Reshaping a nanobody against a Bacillota cofactor biosynthesis protein

The starting design is a 124-residue nanobody set against a dinitrogenase iron-molybdenum cofactor biosynthesis domain-containing protein from Bacillota. All structures and binding effects here are computed, not measured.

Target: MNIAVAADGQNLNSEVSEQFNSCNYLLIVNMNNSNIIAIKNGDDLSEEKLANEVINYDCEAIITGKLNSTAFEILTAACVTRYFGVGYSVETALNLMEQQLLKYIKNPEGTDKCEGHHHKH

Starting nanobody: QVQLQQSGGGLVQAGGSLRLSCAASGRTSDINGVGWFRQAPGKEREFVGGIAFLRNRTTYADSVRGRFTISRDDAKATVYLQMNSLKPEDTAVYYCATNTGLYFSLEESDMDIWGQGTQVTVSS

A model of the two together, with the target as the first chain:
């Protein structure tokens, strides 16, 4: 199970980024084996390309700050759950997500769920 | 940069115990875990076990499972390998390792920072 985190650094002690499109790294964290891939948000990554990396790594959720409409729409269409994690380190935000203590990022016209897709409960 | 300093090896009789230490210094917040490896004379280096700092998840090679325990002291930036019920086939140079690059895993091929090695000798 992969979780994406928009972060200001490449490590667990790094802070969650206040804005998705301006994060320094997109971290892909495998919650089963604790492997971490750090993707630099560098010279030629657009907000769209960054959001597509979340999908390319089959992430079930993302923890981030503010999402602009482009990233929000891409992630929502792919049924990626979106958590707001500003004010926490990467590690703390991941722990809070597992405890169901993080708030969702909702669009202003708002649906809180993916339409008929695969996260069965 | 991160450096790893090892200590704790030596000579012990079969059935005995030793504890190895791997102390990190420098930018210790840059590491996400530590792996332990060993190399006996004339053999390839092999995985012994490791700890990922996320949830302190430990993993062990089958040959040492139940006998070796890895623990962490966050305050000292130190990881320990407790080796119990030692056998002559545990004789090797033991290495701790980590990575600071863009990929963290406990795989040997992803390790870019290595400790200096510690000899462990188990006599019959």
């Amino acid at each position: 199970m992969n979780i994406a985190v928009a972060a200001d650094g490449q490590n667990l002690n790094s802070e969650v980024s206040e804005q998705f499109n301006s994060c320094n790294y997109l971290l892909i964290v495998n919650m089963n084996n604790s492997n971490i891939i750090a993707i630099k948000n560098g010279d030629d990554l657009s907000e769209e390309k960054l959001a597509n990396e979340v999908i390319n790594y089959d992430c079930e959720a993302i923890i981030t700050g503010k999402l602009n409409s482009t990233a929000f729409e891409i992630l929502t269409a792919a049924c990626v759950t979106r958590y707001f994690g500003v004010g926490y380190s990467v590690e703390t935000a991941l722990n809070l997500m597992e405890q169901q203590l993080l708030k969702y990022i909702k669009n202003p016209e708002g649906t809180d769920k993916c339409e008929g897709h695969h996260h069965k409960h | 940069q991160v450096q790893l300093q090892q200590s704790g090896g030596g000579l012990v009789q079969a059935g005995g115990s030793l504890r190895l230490s791997c102390a990190a210094s420098g930018r210790t917040s840059d590491i996400n875990g530590v792996g332990w490896f060993r190399q006996a004379p004339g053999k390839e280096r092999e995985f012994v076990g490791g700890i990922a700092f996320l949830r302190n998840r430990t993993t062990y090679a089958d040959s040492v499972r139940g006998r070796f325990t890895i623990s962490r002291d966050d305050a000292k930036a130190t990881v320990y390998l407790q080796m119990n019920s030692l056998k002559p086939e545990d004789t090797a140079v033991y290495y701790c390792a980590t990575n600071t690059g863009l990929y963290f895993s406990l795989e040997e091929s992803d390790m870019d920072i290595w400790g200096q090695g510690t000899q462990v000798t188990v006599s019959s």

Numbering runs sequentially along each chain, without an antibody scheme. The binder's CDR3 loop lies along a target strand, with Leu102 and Phe104 making backbone hydrogen bonds to target Ala38 and Ile36. In CDR2, Leu54 rests on target Leu12, Met31 and Ser34, while Arg55 forms a salt bridge with target Glu98. In CDR1, Asn32 hydrogen-bonds to target Asn11 and Leu12.

Each step mutates the binder and is compared with the baseline, the best design so far.

Problem: Would Leu54Phe, Tyr103Arg and Ser105Thr make the binder better?

Solution: Probably, yes, and this becomes the baseline. Phe54 keeps leucine's partners, reaches target Val29, Glu91 and Leu94, and adds a backbone hydrogen bond to target Ser34. The larger ring plausibly fills this mostly hydrophobic pocket better. In CDR3, Thr105 settles against target Asn35, while Arg103 loses tyrosine's packing on target Ile37. No mutation can take sole credit.

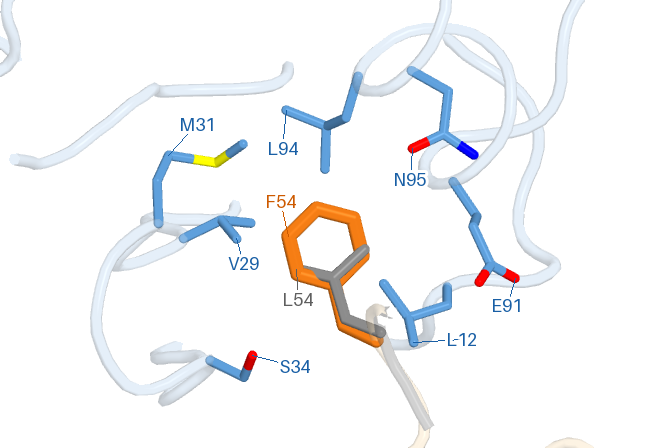
Leu54Phe (old side chain gray, new orange) among target residues in blue, including Leu12, Val29, Met31 and Leu94. Here and below, any dashes link polar atoms that lie close in one sampled model; the description keeps to bonds found in a majority of the models.

Problem: Is the Arg57Asn variant a stronger binder than the baseline?

Solution: No, it is predicted to be equivalent and is not kept. The shorter CDR2 side chain still hydrogen-bonds to the backbone of target Asn32. Arginine's packing on target Asn32 and Asn33 disappears, apparently at little cost.

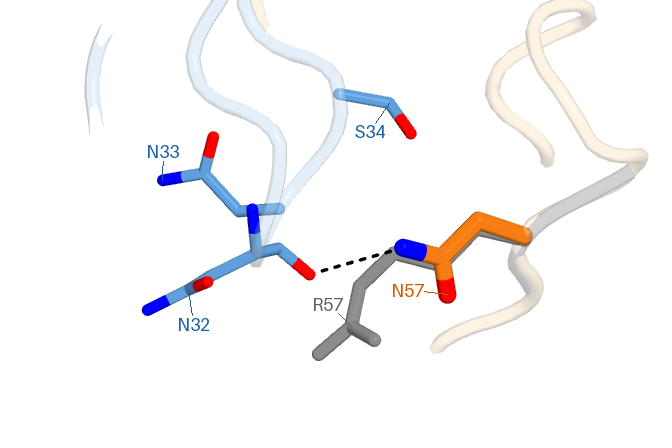
Arg57Asn beside target Asn32, Asn33 and Ser34.

Problem: Do Asp30Ser, Arg57Lys and Leu102Met push affinity up or down?

Solution: Down, by prediction. Lys57 loses the hydrogen bond to target Asn32, a possible cause. Met102 keeps leucine's contacts and adds target Lys40, while CDR1 position 30 only grazes target Asn11 either way.

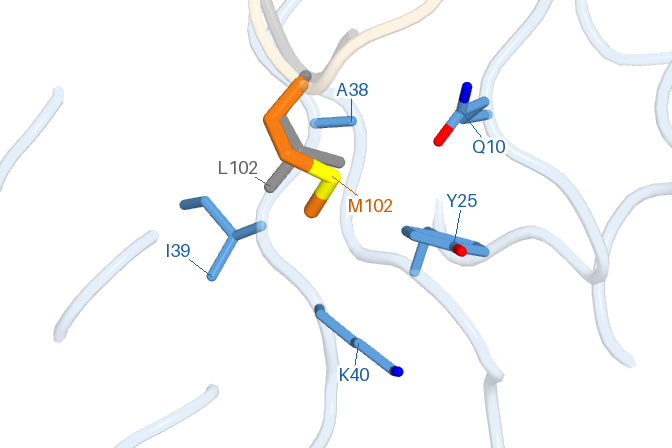
Leu102Met near target Tyr25, Ala38 and Lys40.

Problem: How do Arg57His, Gly101Asn and Leu102Tyr affect binding?

Solution: Very unfavourably, as modelled. No reliable complex emerges to explain why. Extra bulk at neighbouring CDR3 positions may disturb the pairing with the target strand.

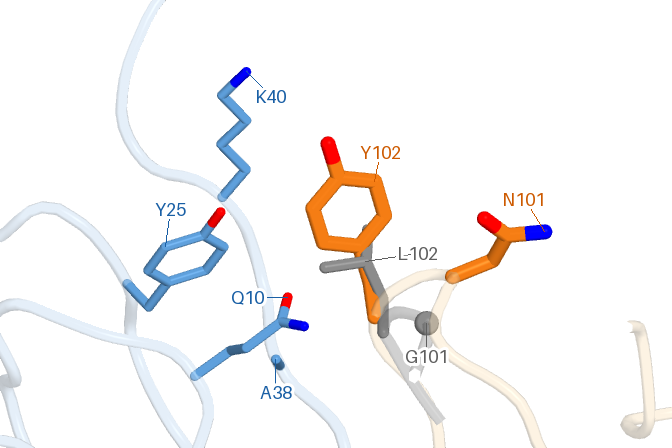
Leu102Tyr and Gly101Asn with target Gln10, Tyr25 and Ala38.

Problem: Can Asp30Ser, Gly101Leu and Phe104Trp be regarded as beneficial?

Solution: No, they are predicted to be strongly detrimental. The contacts hardly change, and Trp104 keeps the backbone bond to target Ile36. Losing glycine's flexibility could matter, but that is conjecture.

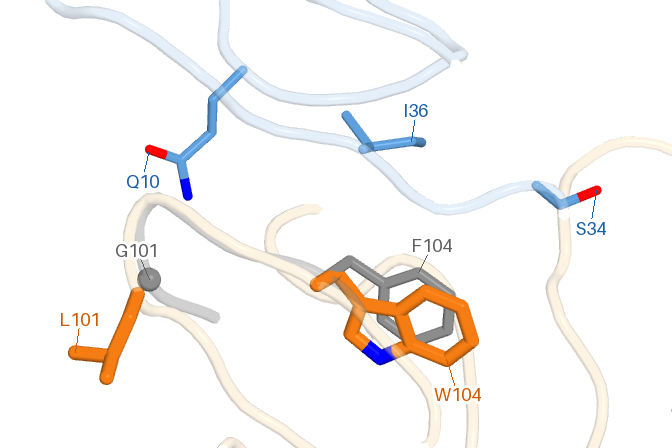
Phe104Trp and Gly101Leu near target Gln10, Ser34 and Ile36.

Problem: Would Leu102Gln improve the binder?

Solution: Probably not; it looks worse. Glutamine holds on to target Ala38 but no longer packs against target Tyr25. A polar amide seems a poorer partner for that ring than leucine.

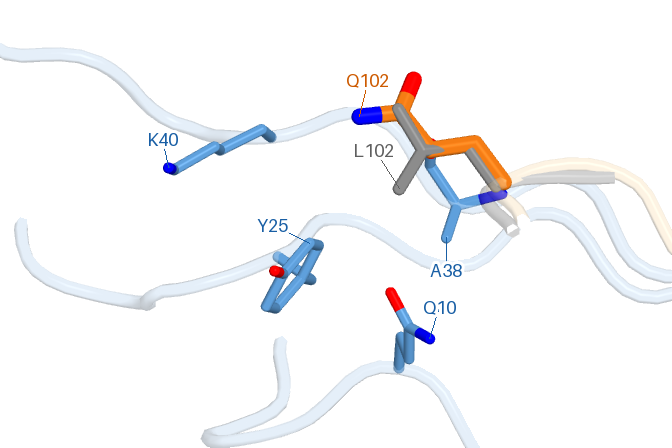
Leu102Gln beside target Tyr25 and Ala38.

Problem: Is the variant with Ile31Ser, Phe53Trp and Arg55Met stronger than the baseline?

Solution: No, it is computed to be equivalent and is set aside. Met55 gives up the salt bridge to target Glu98 and the hydrogen bond to target Met31. Binder Arg57 gains hydrogen bonds to target Met31 and Ser34, perhaps compensating. Positions 31 and 53 have little target contact before or after.

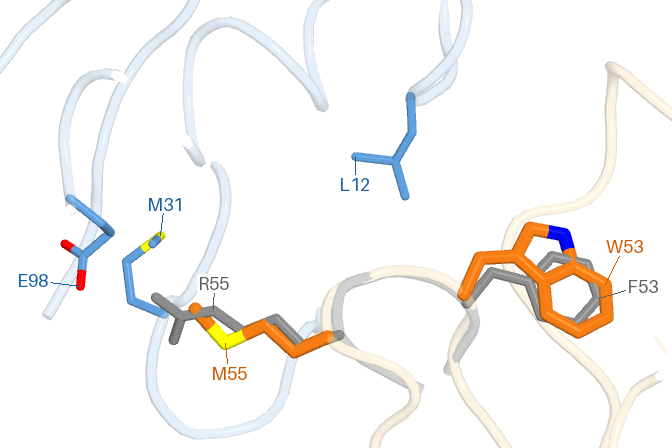
Arg55Met and Phe53Trp with target Leu12, Met31 and Glu98.

Problem: Which way does Arg55Lys move affinity?

Solution: Up, in the prediction, giving a new baseline. Lysine keeps the salt bridge to target Glu98 but drops the bond to target Met31, and binder Arg57 again bonds to target Met31 and Ser34. The slimmer side chain may make room for Arg57 while, unlike methionine, preserving the charge pair.

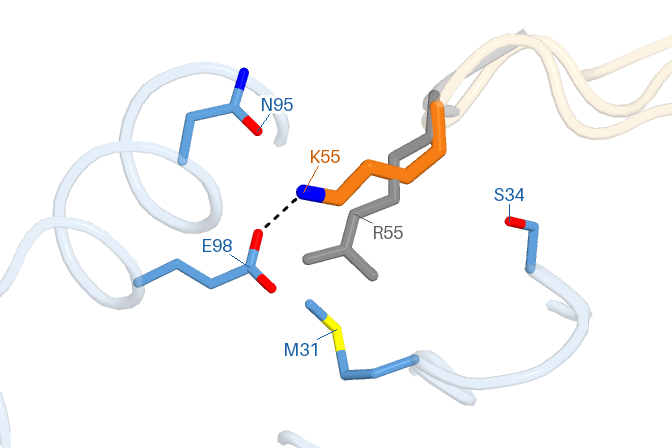
Arg55Lys near target Met31, Ser34 and Glu98.

Problem: What is the effect of Asn32Met on binding?

Solution: The predicted effect is neutral, so the binder keeps Asn32. Methionine trades the hydrogen bond to the backbone of target Leu12 for packing on target Asn11, and still touches target Ile36. The exchange seems even.

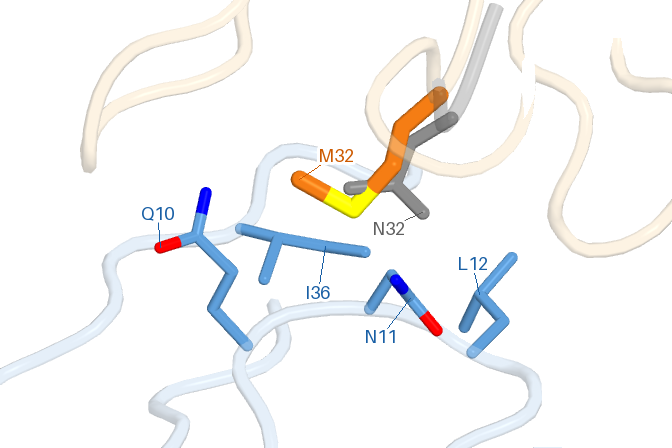
Asn32Met beside target Asn11, Leu12 and Ile36.

Problem: Can Asp30Asn, Gly101Asn and Phe104Trp be considered helpful?

Solution: No, they are modelled as detrimental. Asn101 loses glycine's backbone hydrogen bond to target Gln10, which may contribute. Asn30 and Trp104 preserve the existing bonds to target Asn11 and Ile36.

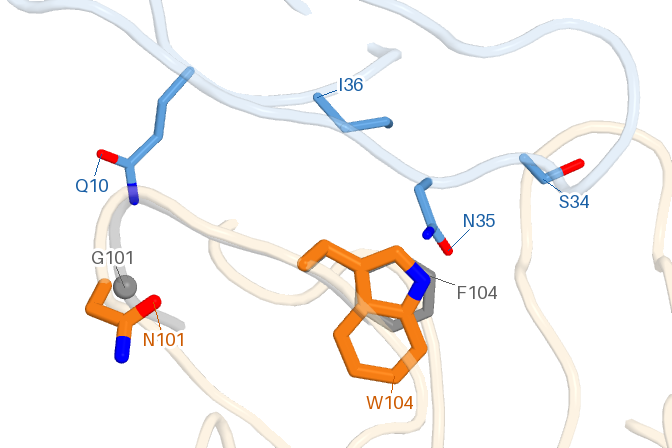
Phe104Trp and Gly101Asn near target Gln10 and Ile36.

Problem: Would Phe54Met make a better binder?

Solution: Probably not; it looks worse. Methionine stays in the pocket but loses target Glu91 and Leu94 and the backbone bond to target Ser34. Binder Asp30 and Arg57 also shed contacts. Greasiness alone seems insufficient without the ring's breadth.

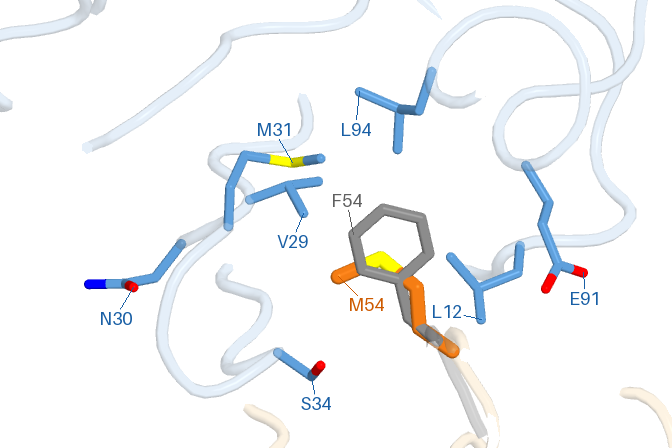
Phe54Met among target Leu12, Val29, Met31, Glu91 and Leu94.

Problem: Does the variant with Phe54Arg, Lys55Arg and Leu102Ile bind more strongly than the baseline?

Solution: No, it is predicted to be far weaker. Its placement is too uncertain to read contacts, though burying a charge in phenylalanine's hydrophobic pocket would plausibly be costly.

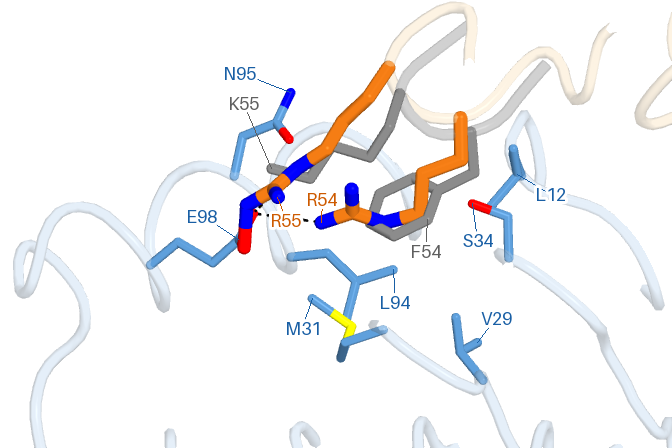
Phe54Arg and Lys55Arg with target Leu12, Met31, Leu94 and Glu98.

Problem: Do Asn32Ser, Lys55Arg and Phe104Tyr raise or lower affinity?

Solution: They are expected to lower it. Tyr104 gains a hydrogen bond to target Gln10, and Arg55 keeps the salt bridge. However, Ser32 lets go of target Leu12 and Ile36, while binder Asp30 and Arg57 lose bonds to target Asn11 and Ser34. The losses may outweigh the gain.

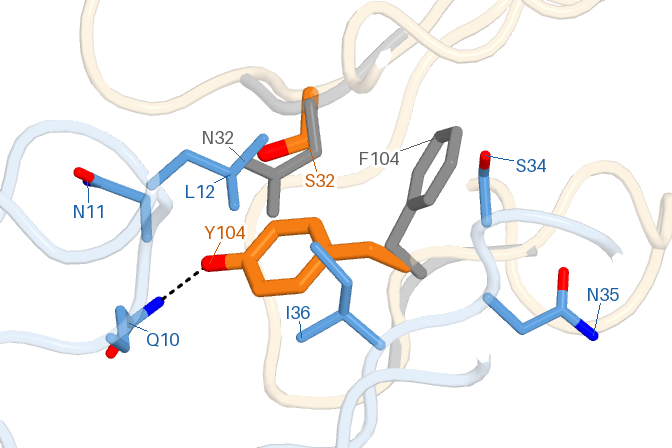
Phe104Tyr and Asn32Ser near target Gln10, Leu12 and Ile36.

Problem: How would you characterise Ser29Arg?

Solution: Neutral: modelled binding is about the same, and Ser29 stays. This CDR1 arginine adds packing on target Asn13 and a backbone bond to target Asn11, but these apparently peripheral contacts bring no clear benefit.

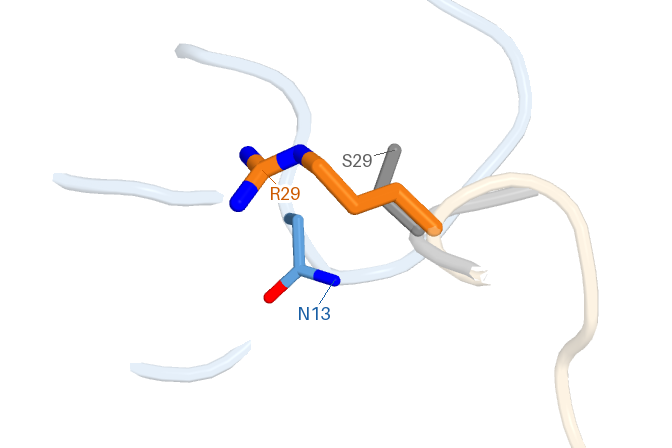
Ser29Arg beside target Asn13.

Problem: Can Phe104His be regarded as beneficial?

Solution: Yes, it is predicted to help and becomes the baseline. Histidine keeps the backbone bond to target Ile36, packs against that residue and hydrogen-bonds to target Gln10. Binder Asn32 also gains a bond to Gln10, while Thr100 and Gly101 lose theirs and Asp30 releases target Asn11. A compact polar ring seems to suit this partly polar site.

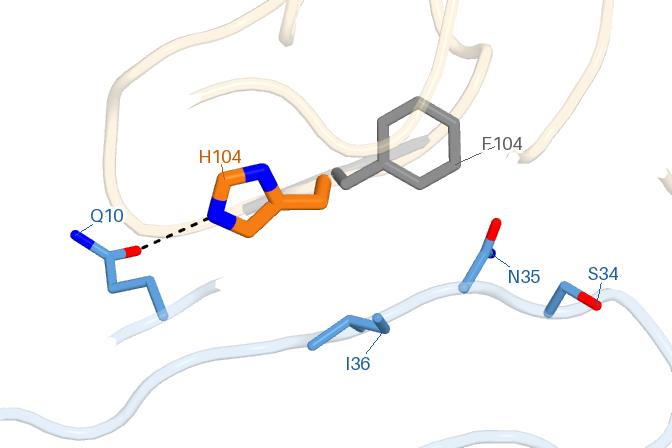
Phe104His near target Gln10, Asn35 and Ile36.

Problem: Would Phe54Leu, Leu102Phe and Thr105Lys improve the binder?

Solution: Probably not; it looks far worse, with no dependable binding geometry. The baseline's packing in the pocket and on target Tyr25 and Asn35 is all at stake, so blame cannot be assigned.

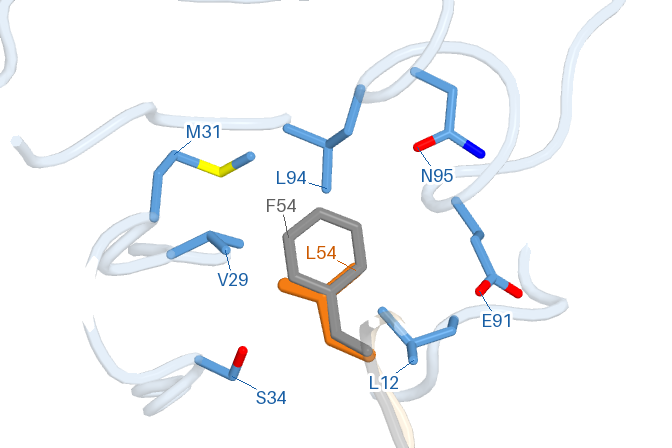
Phe54Leu among target Leu12, Val29, Met31 and Leu94.

Problem: Is the variant with Phe54Lys, Leu102Ile and Thr105Val stronger than the baseline?

Solution: No, it is computed to be much weaker and finds no convincing fit. A charge in the pocket is again a suspect, but so is Leu102Ile, which also accompanied Phe54Arg.

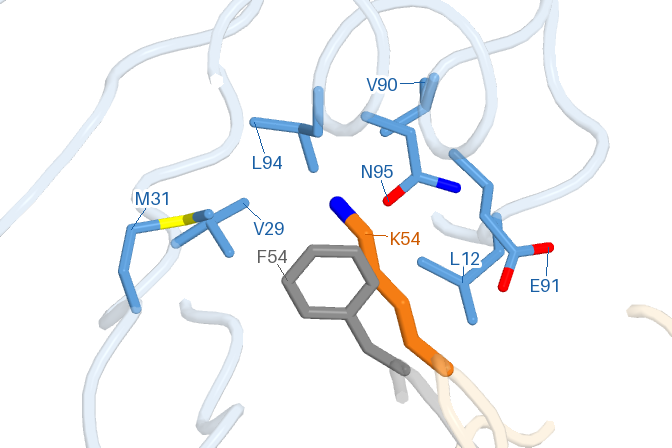
Phe54Lys, laid onto the earlier design's pose, with target Leu12, Val29, Met31 and Leu94.

Problem: Does Asp30Asn push affinity up or down?

Solution: Neither, the prediction suggests, so Asp30 remains. Both side chains only brush target Asn11, and the charge seems unimportant here.

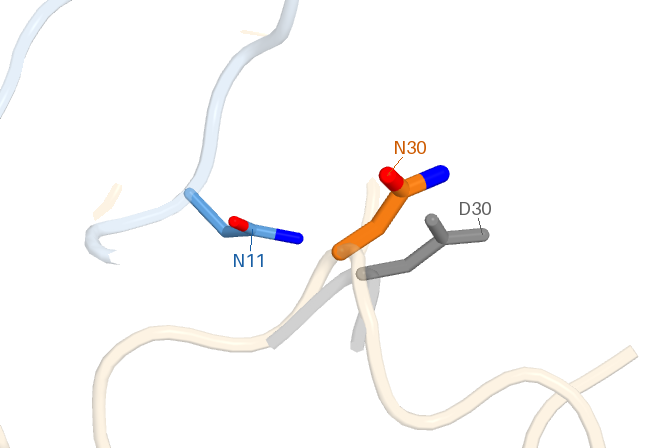
Asp30Asn beside target Asn11.

The best design carries Leu54Phe, Arg55Lys, Tyr103Arg, Phe104His and Ser105Thr. It is predicted to bind far better than the start, with a confidently modelled interface.

Final nanobody: QVQLQQSGGGLVQAGGSLRLSCAASGRTSDINGVGWFRQAPGKEREFVGGIAFFKNRTTYADSVRGRFTISRDDAKATVYLQMNSLKPEDTAVYYCATNTGLRHTLEESDMDIWGQGTQVTVSS

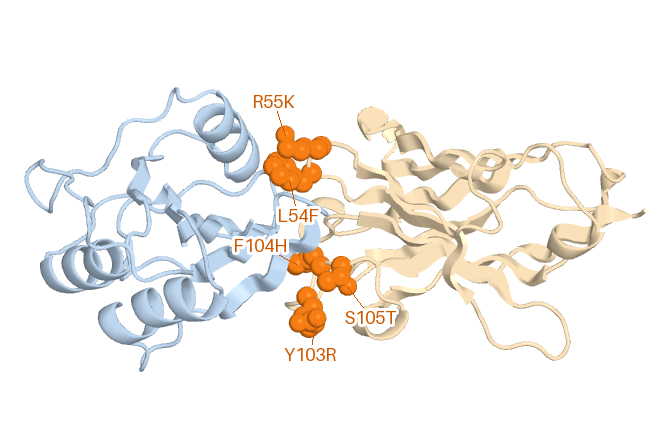
The final complex, with the target pale blue, the binder pale orange and the changed side chains as orange spheres.

For this target, the predictions favour a broad hydrophobic ring at binder position 54, filling the pocket around target Leu12, Val29, Met31 and Leu94. They prefer lysine at 55, facing target Glu98, and a hydrogen-bonding residue at 57, either arginine or asparagine, facing the backbone of target Asn32.

In CDR3, they favour backbone pairing with target Ile36 and Ala38, leucine at 102 against target Tyr25, and histidine at 104 reaching target Gln10. Arg103 and Thr105 pack on target Ile37 and Asn35 in the final model, though neither was tested alone. In CDR1, position 32 accepts asparagine or methionine, and the single changes at 29 and 30 offer little.

The predictions discourage methionine at 54 and glutamine at 102. Charges at 54, replacements for Gly101 and tryptophan at 104 also look best avoided, although they appeared only alongside other mutations.